The target is a putative pre-16S rRNA nuclease. Its binding site is a largely helical surface, where nonpolar side chains are bordered by charged residues and loops.

Target sequence: MARIISIDYGKRRTGIAVTDPLQIIANGLATVSTSQLYRFLVDYMSKEQVERIVIGKPMQPNGKPSENLARVQQFVAQWKKTHPDVPIDYVDERFTSVLAHRAMIDGGLHKKARQDKALVDEISATIILQSYMEGRRNSR

The starting design is a 71-residue helical minibinder: SEERVRRFLADLKLGAILLTMIFTRFIKDDVKDAVENDGEDEEDAAERFTKKYRRKLRRLLRQRVIDFLNQ

Predicted starting complex, target first:
Amino acid sequence: MARIISIDYGKRRTGIAVTDPLQIIANGLATVSTSQLYRFLVDYMSKEQVERIVIGKPMQPNGKPSENLARVQQFVAQWKKTHPDVPIDYVDERFTSVLAHRAMIDGGLHKKARQDKALVDEISATIILQSYMEGRRNSR
Amino acid sequence: SEERVRRFLADLKLGAILLTMIFTRFIKDDVKDAVENDGEDEEDAAERFTKKYRRKLRRLLRQRVIDFLNQ
Repeated sequence: MARIISIDYGKRRTGIAVTDPLQIIANGLATVSTSQLYRFLVDYMSKEQVERIVIGKPMQPNGKPSENLARVQQFVAQWKKTHPDVPIDYVDERFTSVLAHRAMIDGGLHKKARQDKALVDEISATIILQSYMEGRRNSR
Repeated sequence: SEERVRRFLADLKLGAILLTMIFTRFIKDDVKDAVENDGEDEEDAAERFTKKYRRKLRRLLRQRVIDFLNQ
């Protein structure tokens, strides 16, 4: 088995999470400048086997596209062109589970969020990835 | 019901993952502070803060189970 990567694509910063090779648990990997995202992924995949990438599709709560959607679509198109053997799929990121939100509050992240934006970005990517894995397991 | 329990367990797993990520970062920060400001040995500080946050993680997860059972 190979790892799955999730991407919480931002205008300036991108949060990244990854699974273990057995795809059992998601964990934060890094926060990178968005301009370095492609290079980071290529470098990572030169060292680790990656089965697929999942990327959050940035939509407003009302279902309308956010400003970032075009940037995400452009990245996805580039990736599909240069890495057709590593699929990239969208994941709906409009909603966070009540328990995930509660974990951030209980851990004190809400107070620290303004001081540690990289951690917040990695948490967002981890939520995307774990939700993808649970949805995939339940559909079988 | 069985489905309600299954959803709870999935949400509990996600909560444990997120709290572990948060506490791992807090351990690193607290160890750095203790070494730099108090001159503590790095290995001793790491052990102490790891125990602190492991205990807190256990307590928070236990409380979620208690809350679920009281619904």

Binder helix 1 lies along target Leu99, Ala100, Ala103, Ile123, Thr126 and Ile127, while helix 2 approaches target Arg102 and Asp106. All structures and binding outcomes here are computed, and none has been checked by experiment. Each mutant is made from the best design so far and compared with it.

## Mutant 1

L18W/M21T/I22S makes predicted binding much weaker. Binder Leu18, Met21 and Ile22 originally cover the patch around target Ala103, Ile123 and Thr126. The mutant cannot be placed reliably, but crowding by tryptophan and lost nonpolar contact are plausible causes.

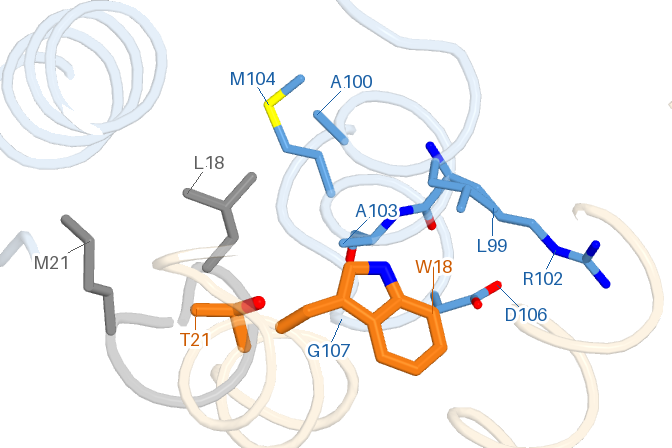
M21T and L18W overlaid on the earlier pose near target Ala100, Ala103 and Met104, with old side chains gray, new ones orange and target residues blue. In every panel, a dashed line is a polar contact in that particular model; only those that persist from model to model count as bonds in the text.

## Mutant 2

With L19S/D67Q, computed binding goes down sharply. Binder Leu19 rests on target Ala103, whereas binder Asp67 only grazes target Arg102. Losing leucine's nonpolar cover may matter more, though no dependable structure shows this.

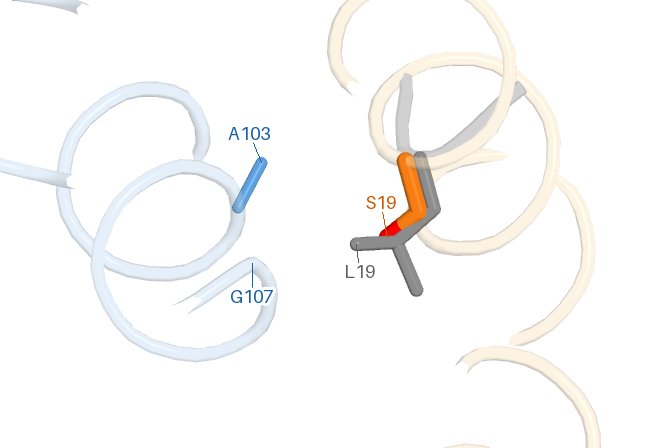
L19S beside target Ala103 and Gly107.

## Mutant 3

Predicted affinity is lower for D11E/K13R/R25Q. Beforehand, binder Asp11 touches target Leu99, binder Lys13 hydrogen-bonds to the target's Ile24 backbone, and binder Arg25 pairs with target Asp116. The new contacts are uncertain, but neutral glutamine cannot keep that salt bridge.

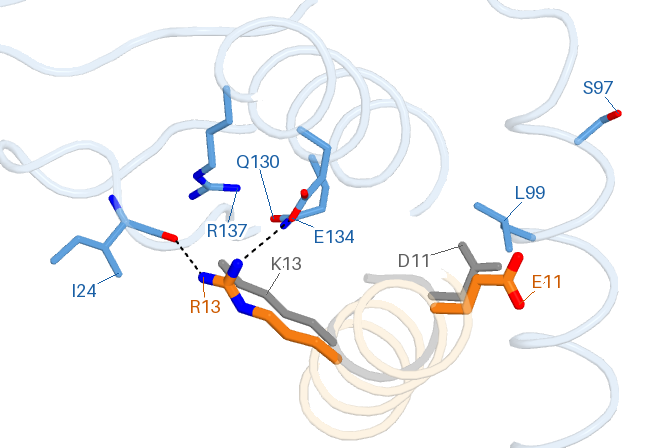
K13R and D11E with target Ile24, Leu99 and Glu134.

## Mutant 4

D11L/L18M/M21N is predicted to be very damaging, and leaves the binder's placement unresolved. Binder Met21 normally spans target Glu122, Ile123 and Thr126. Short, polar asparagine probably covers them poorly, although the other substitutions may contribute.

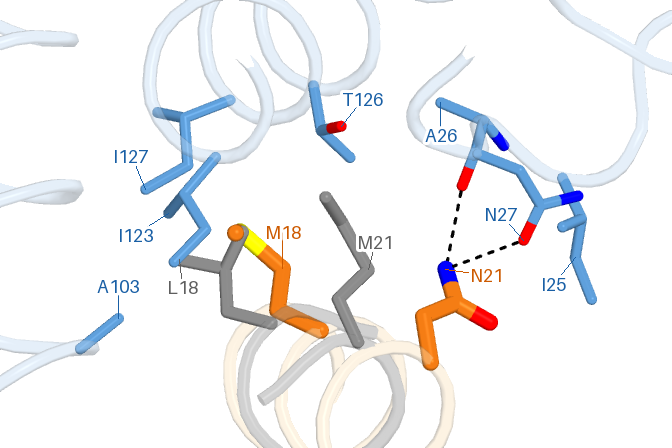
L18M and M21N near target Ala103, Ile123 and Thr126.

## Mutant 5

The modelled interface deteriorates greatly with L18A/L19V/R25E. No clear binding mode emerges. Alanine presumably leaves a gap beside target Ala100 and Ile127, and glutamate would repel target Asp116, the former partner of binder Arg25.

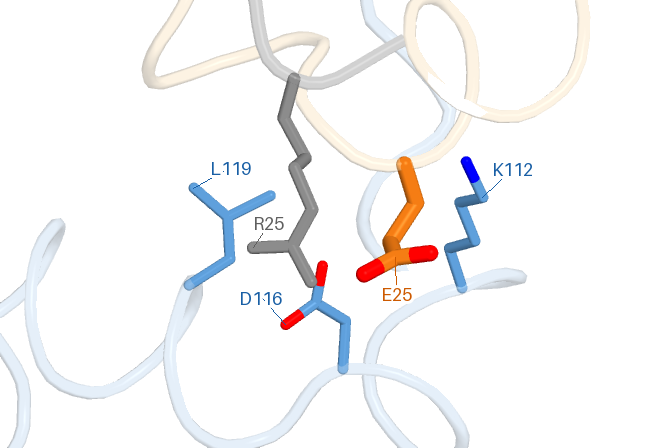
R25E overlaid on the earlier pose near target Lys112, Asp116 and Leu119.

## Mutant 6

D11L/I17L gives far weaker predicted binding. Originally, binder Asp11 meets target Leu99, and binder Ile17 lies against target Ile25 and Gln130. Leucine looks compatible with both places, so these contacts do not explain the result, and the new ones are unresolved.

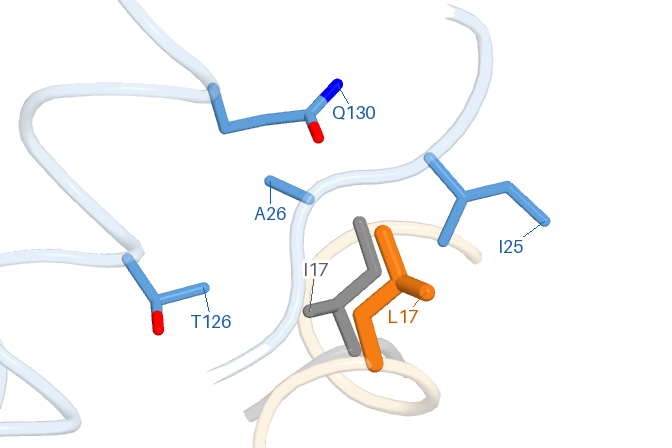
I17L beside target Ile25 and Gln130.

## Mutant 7

For R25P/D29E, computed binding falls steeply, with no trustworthy placement. Proline removes the salt bridge to target Asp116 and probably distorts binder helix 1, while binder Glu29 retains a negative charge at a position near that same aspartate.

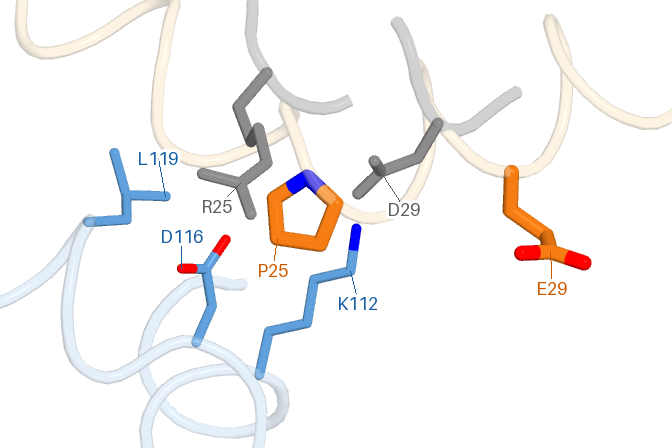
R25P and D29E overlaid on the earlier pose near target Asp116 and Leu119.

## Mutant 8

F8D/L14Y/M21Q has much lower predicted affinity. Binder Phe8 has no steady partner at this stage, but binder Leu14 fits against target Ala100 and Gln130. Tyrosine may be too large there, and glutamine too polar beside target Ile123; the mutant's structure is too uncertain to tell.

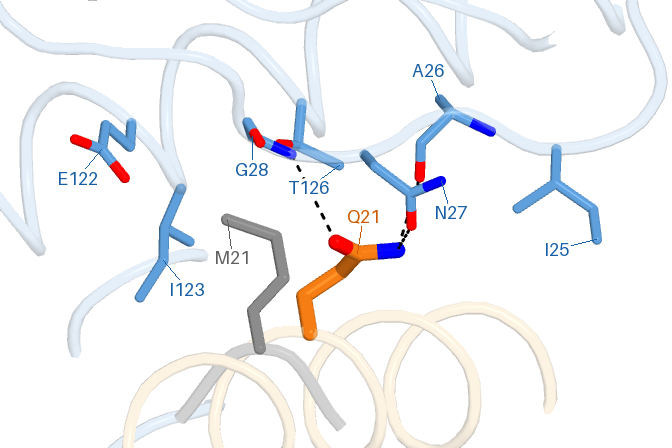
M21Q near target Glu122, Ile123 and Thr126.

## Mutant 9

L18P/L60P is predicted to be severely damaging. Binder Leu18 occupies the central nonpolar patch, and binder Leu60 touches target Asp106. A proline in each helix likely breaks backbone hydrogen bonds, which could explain why no settled complex emerges.

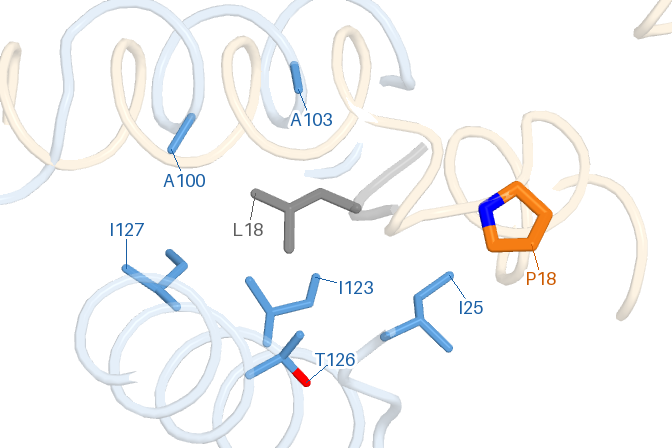
L18P overlaid on the earlier pose among target Ala100, Ala103 and Ile127.

## Mutant 10

Predicted binding is far weaker after R6Q/D11I. Binder Arg6 originally hydrogen-bonds to target Asn138, which glutamine may not reach. Isoleucine would seem to suit neighbouring target Leu99, and without a reliable structure the cause stays open.

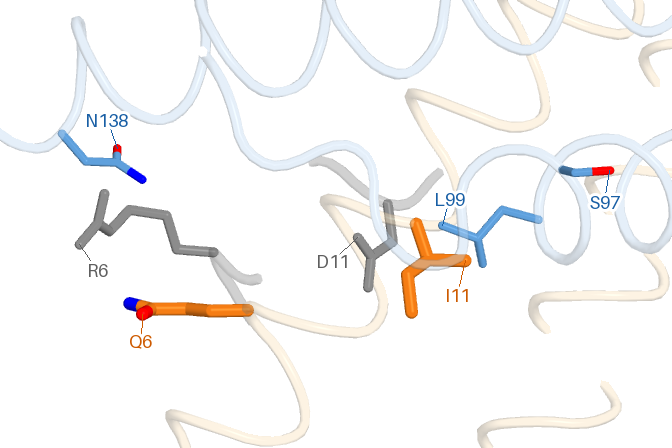
D11I and R6Q with target Ser97, Leu99 and Asn138.

## Mutant 11

With M21G/F26I/D29E, the modelled interface deteriorates badly and its geometry becomes uncertain. Glycine removes the side chain covering target Ile123 and may loosen the helix. Isoleucine also replaces the ring that binder Phe26 lays against target Lys112.

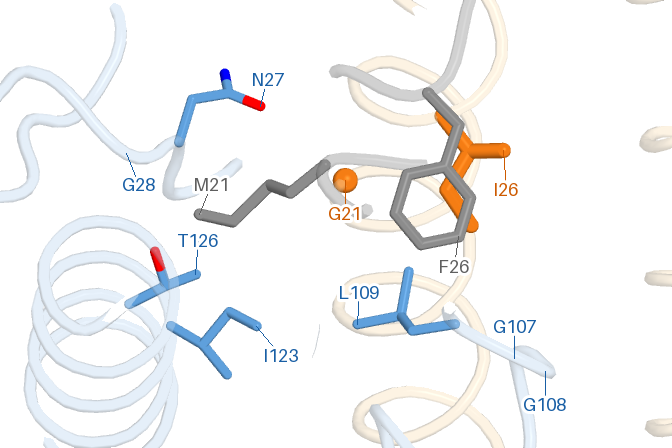
M21G and F26I near target Gly107, Leu109 and Ile123.

## Mutant 12

L18I/F26Y/D29Y makes predicted binding stronger and replaces the starting sequence as the best design so far. Binder Ile18 keeps target Ala100, Ala103 and Ile127, and trades Thr126 for the more hydrophobic Ile123. Binder Tyr26 stays against target Lys112. Binder Tyr29 hydrogen-bonds to target Asp116, where aspartate had put like charges together. Both a better nonpolar fit and relief of repulsion may help, but their effects are not separated.

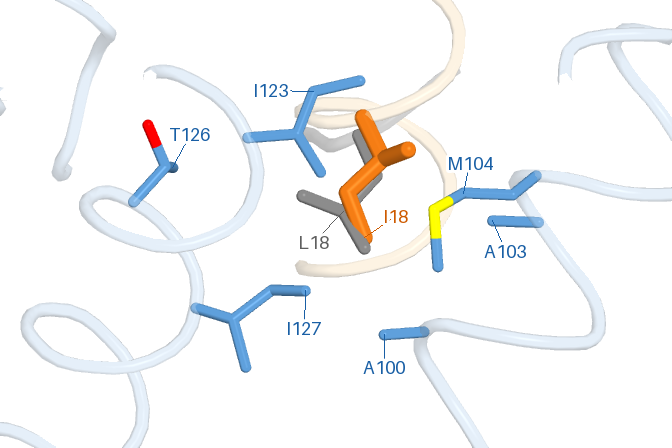
L18I among target Ala100, Ala103, Ile123 and Ile127.

## Mutant 13

Computed binding drops a long way with K13E/M21I/R25K, and the new contacts are unclear. Glutamate cannot donate binder Lys13's hydrogen bond to the target's Ile24 backbone. Isoleucine lacks methionine's reach, and lysine may not bridge target Asp116 and Glu122 as binder Arg25 now does.

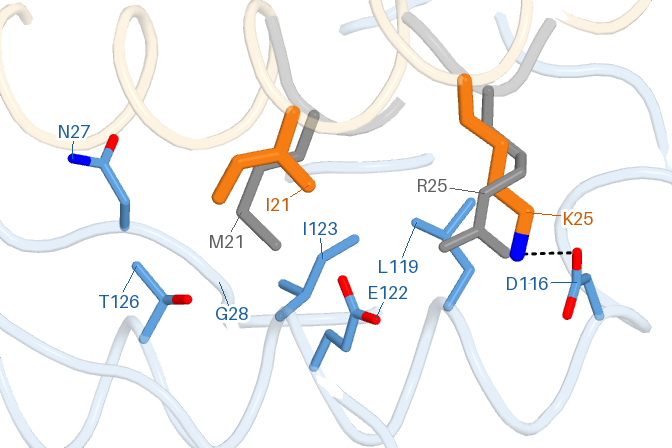
M21I and R25K near target Asp116, Glu122 and Ile123.

## Mutant 14

G15Y/T24K is predicted to be advantageous, and both substitutions are carried forward. Binder Gly15 hardly reaches target Ala103, whereas tyrosine spreads over target Leu99, Arg102, Ala103 and Asp106, hydrogen-bonding to the last. Binder position 24 makes no steady contact before or after, so filling the space at 15 is the likelier, though unproven, explanation. Elsewhere, binder Phe8 and Ala10 now meet target Leu99 and Glu134 respectively, and binder Asp11 hydrogen-bonds to target Ser97.

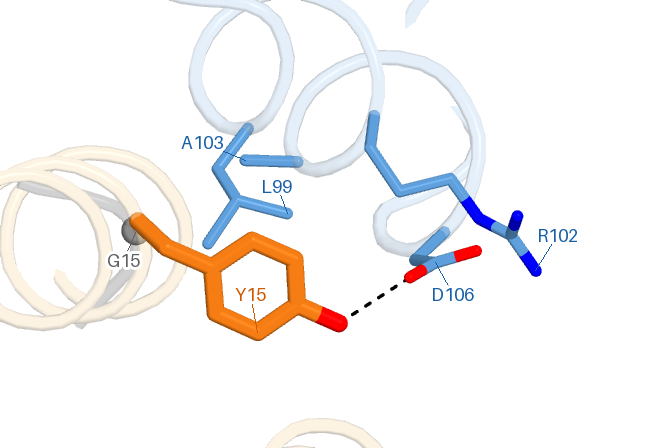
G15Y with target Leu99, Arg102, Ala103 and Asp106.

## Mutant 15

Predicted affinity is much lower with D11F/M21S. Binder Phe11 touches target Leu99 and Arg102 but gives up the hydrogen bond to Ser97. Binder Ser21 only brushes target Leu119, Ile123 and Thr126, probably leaving methionine's space underfilled. Binder Lys13 also shifts from the target's Ile24 backbone to its Glu134.

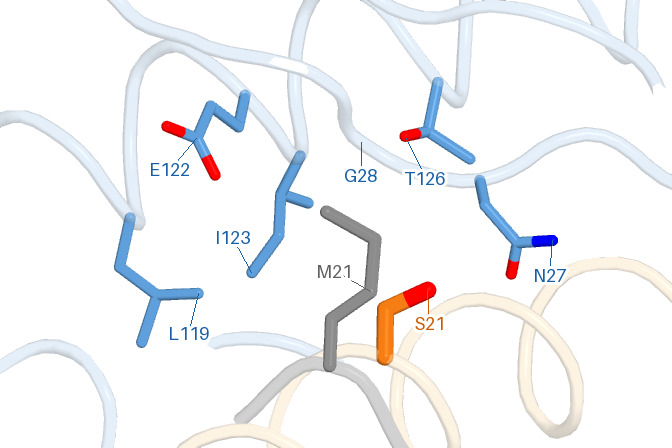
M21S near target Leu119, Glu122, Ile123 and Thr126.

## Mutant 16

A10K/I22V/Y26W is predicted to be tolerated, with binding about unchanged, and is not carried forward. Binder Lys10 still meets target Glu134. Binder Val22 keeps target Gly107 but loses Leu109 and Ile123, while binder Trp26 leaves target Lys112 and Gly108 for Leu109 and Leu119. The larger ring may compensate for the smaller valine.

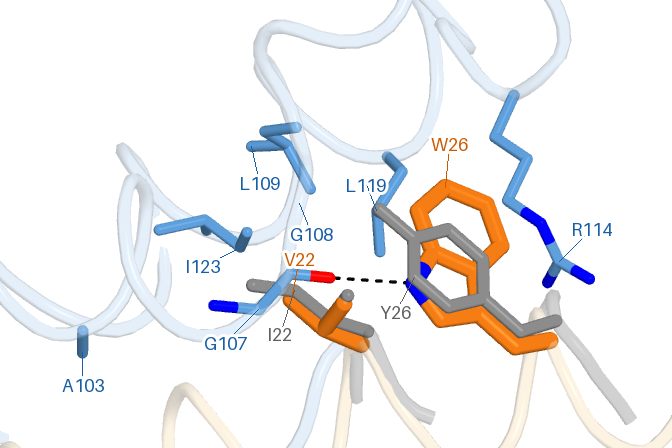
Y26W and I22V near target Gly107, Leu109, Leu119 and Ile123.

## Mutant 17

Y15Q/R64T lowers computed binding. Of tyrosine's partners, binder Gln15 retains only target Ala103. Binder Thr64 touches target Leu99 and avoids the like charge of target Arg102, but forfeits a salt bridge to target Asp106. A new pairing of binder Asp67 with target Arg102 apparently does not make up for these losses.

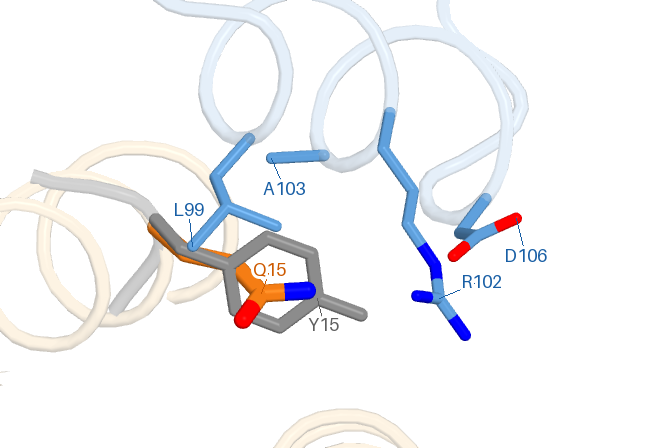
Y15Q beside target Leu99, Arg102, Ala103 and Asp106.

## Mutant 18

The modelled interface deteriorates sharply with R7Q/M21V/I22N. Binder Gln7 gains only a glancing contact with target Asn138. Binder Val21 and Asn22 merely skim target Ile123, which both former side chains sat against, and binder Ile18 loses it too. Uncovering this nonpolar patch is the probable cause.

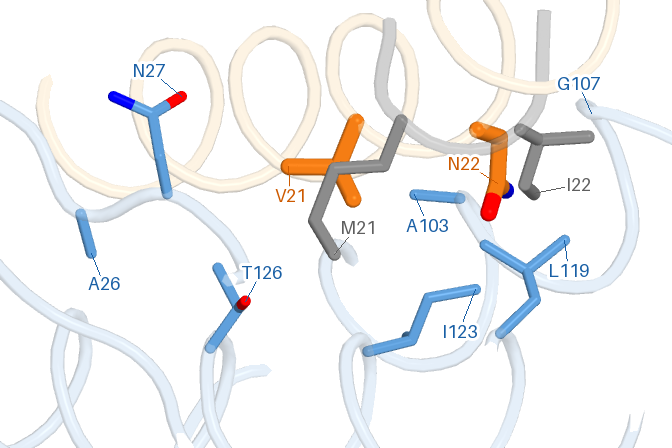
I22N and M21V near target Ala103, Ile123 and Thr126.

## The best design overall

Mutant 14 is the best design, carrying G15Y/L18I/T24K/F26Y/D29Y, with far stronger predicted binding than the start.

Final sequence: SEERVRRFLADLKLYAIILTMIFKRYIKYDVKDAVENDGEDEEDAAERFTKKYRRKLRRLLRQRVIDFLNQ

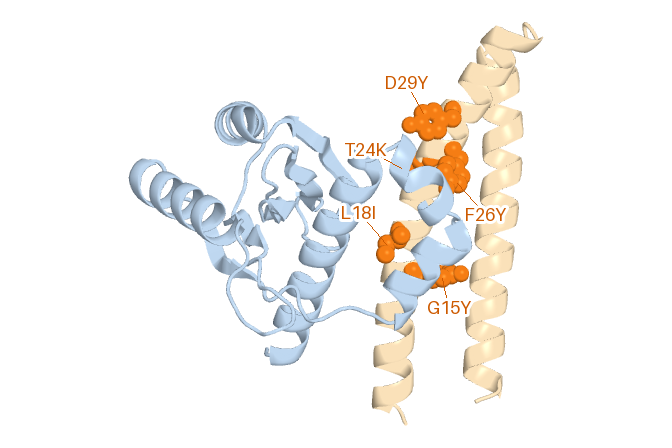
The final complex, with the target pale blue, the binder pale orange and side chains that differ from the start as orange spheres.

## What the predictions favor

The predictions favor a helix presenting nonpolar side chains to target Ala100, Ala103, Ile123 and Ile127. On the binder, that means leucine at 14 and 19, isoleucine at 18 and 22, and long, flexible methionine at 21. Every mutant replacing Met21 has much weaker predicted binding, although substitutions always come in groups, so individual preferences remain inferences.

Around this core, the favored binder has tyrosines that combine surface contact with hydrogen bonds: Tyr15 to target Asp106, Tyr26 to the target's Gly107 and Gly108 backbone, and Tyr29 to target Asp116. It keeps Arg25 for target Asp116 and Glu122, Asp11 for target Ser97, and Lys13 for the target's Ile24 backbone. The predictions argue against small or polar residues in the core, acidic side chains facing target Asp116, and prolines within the binder's helices.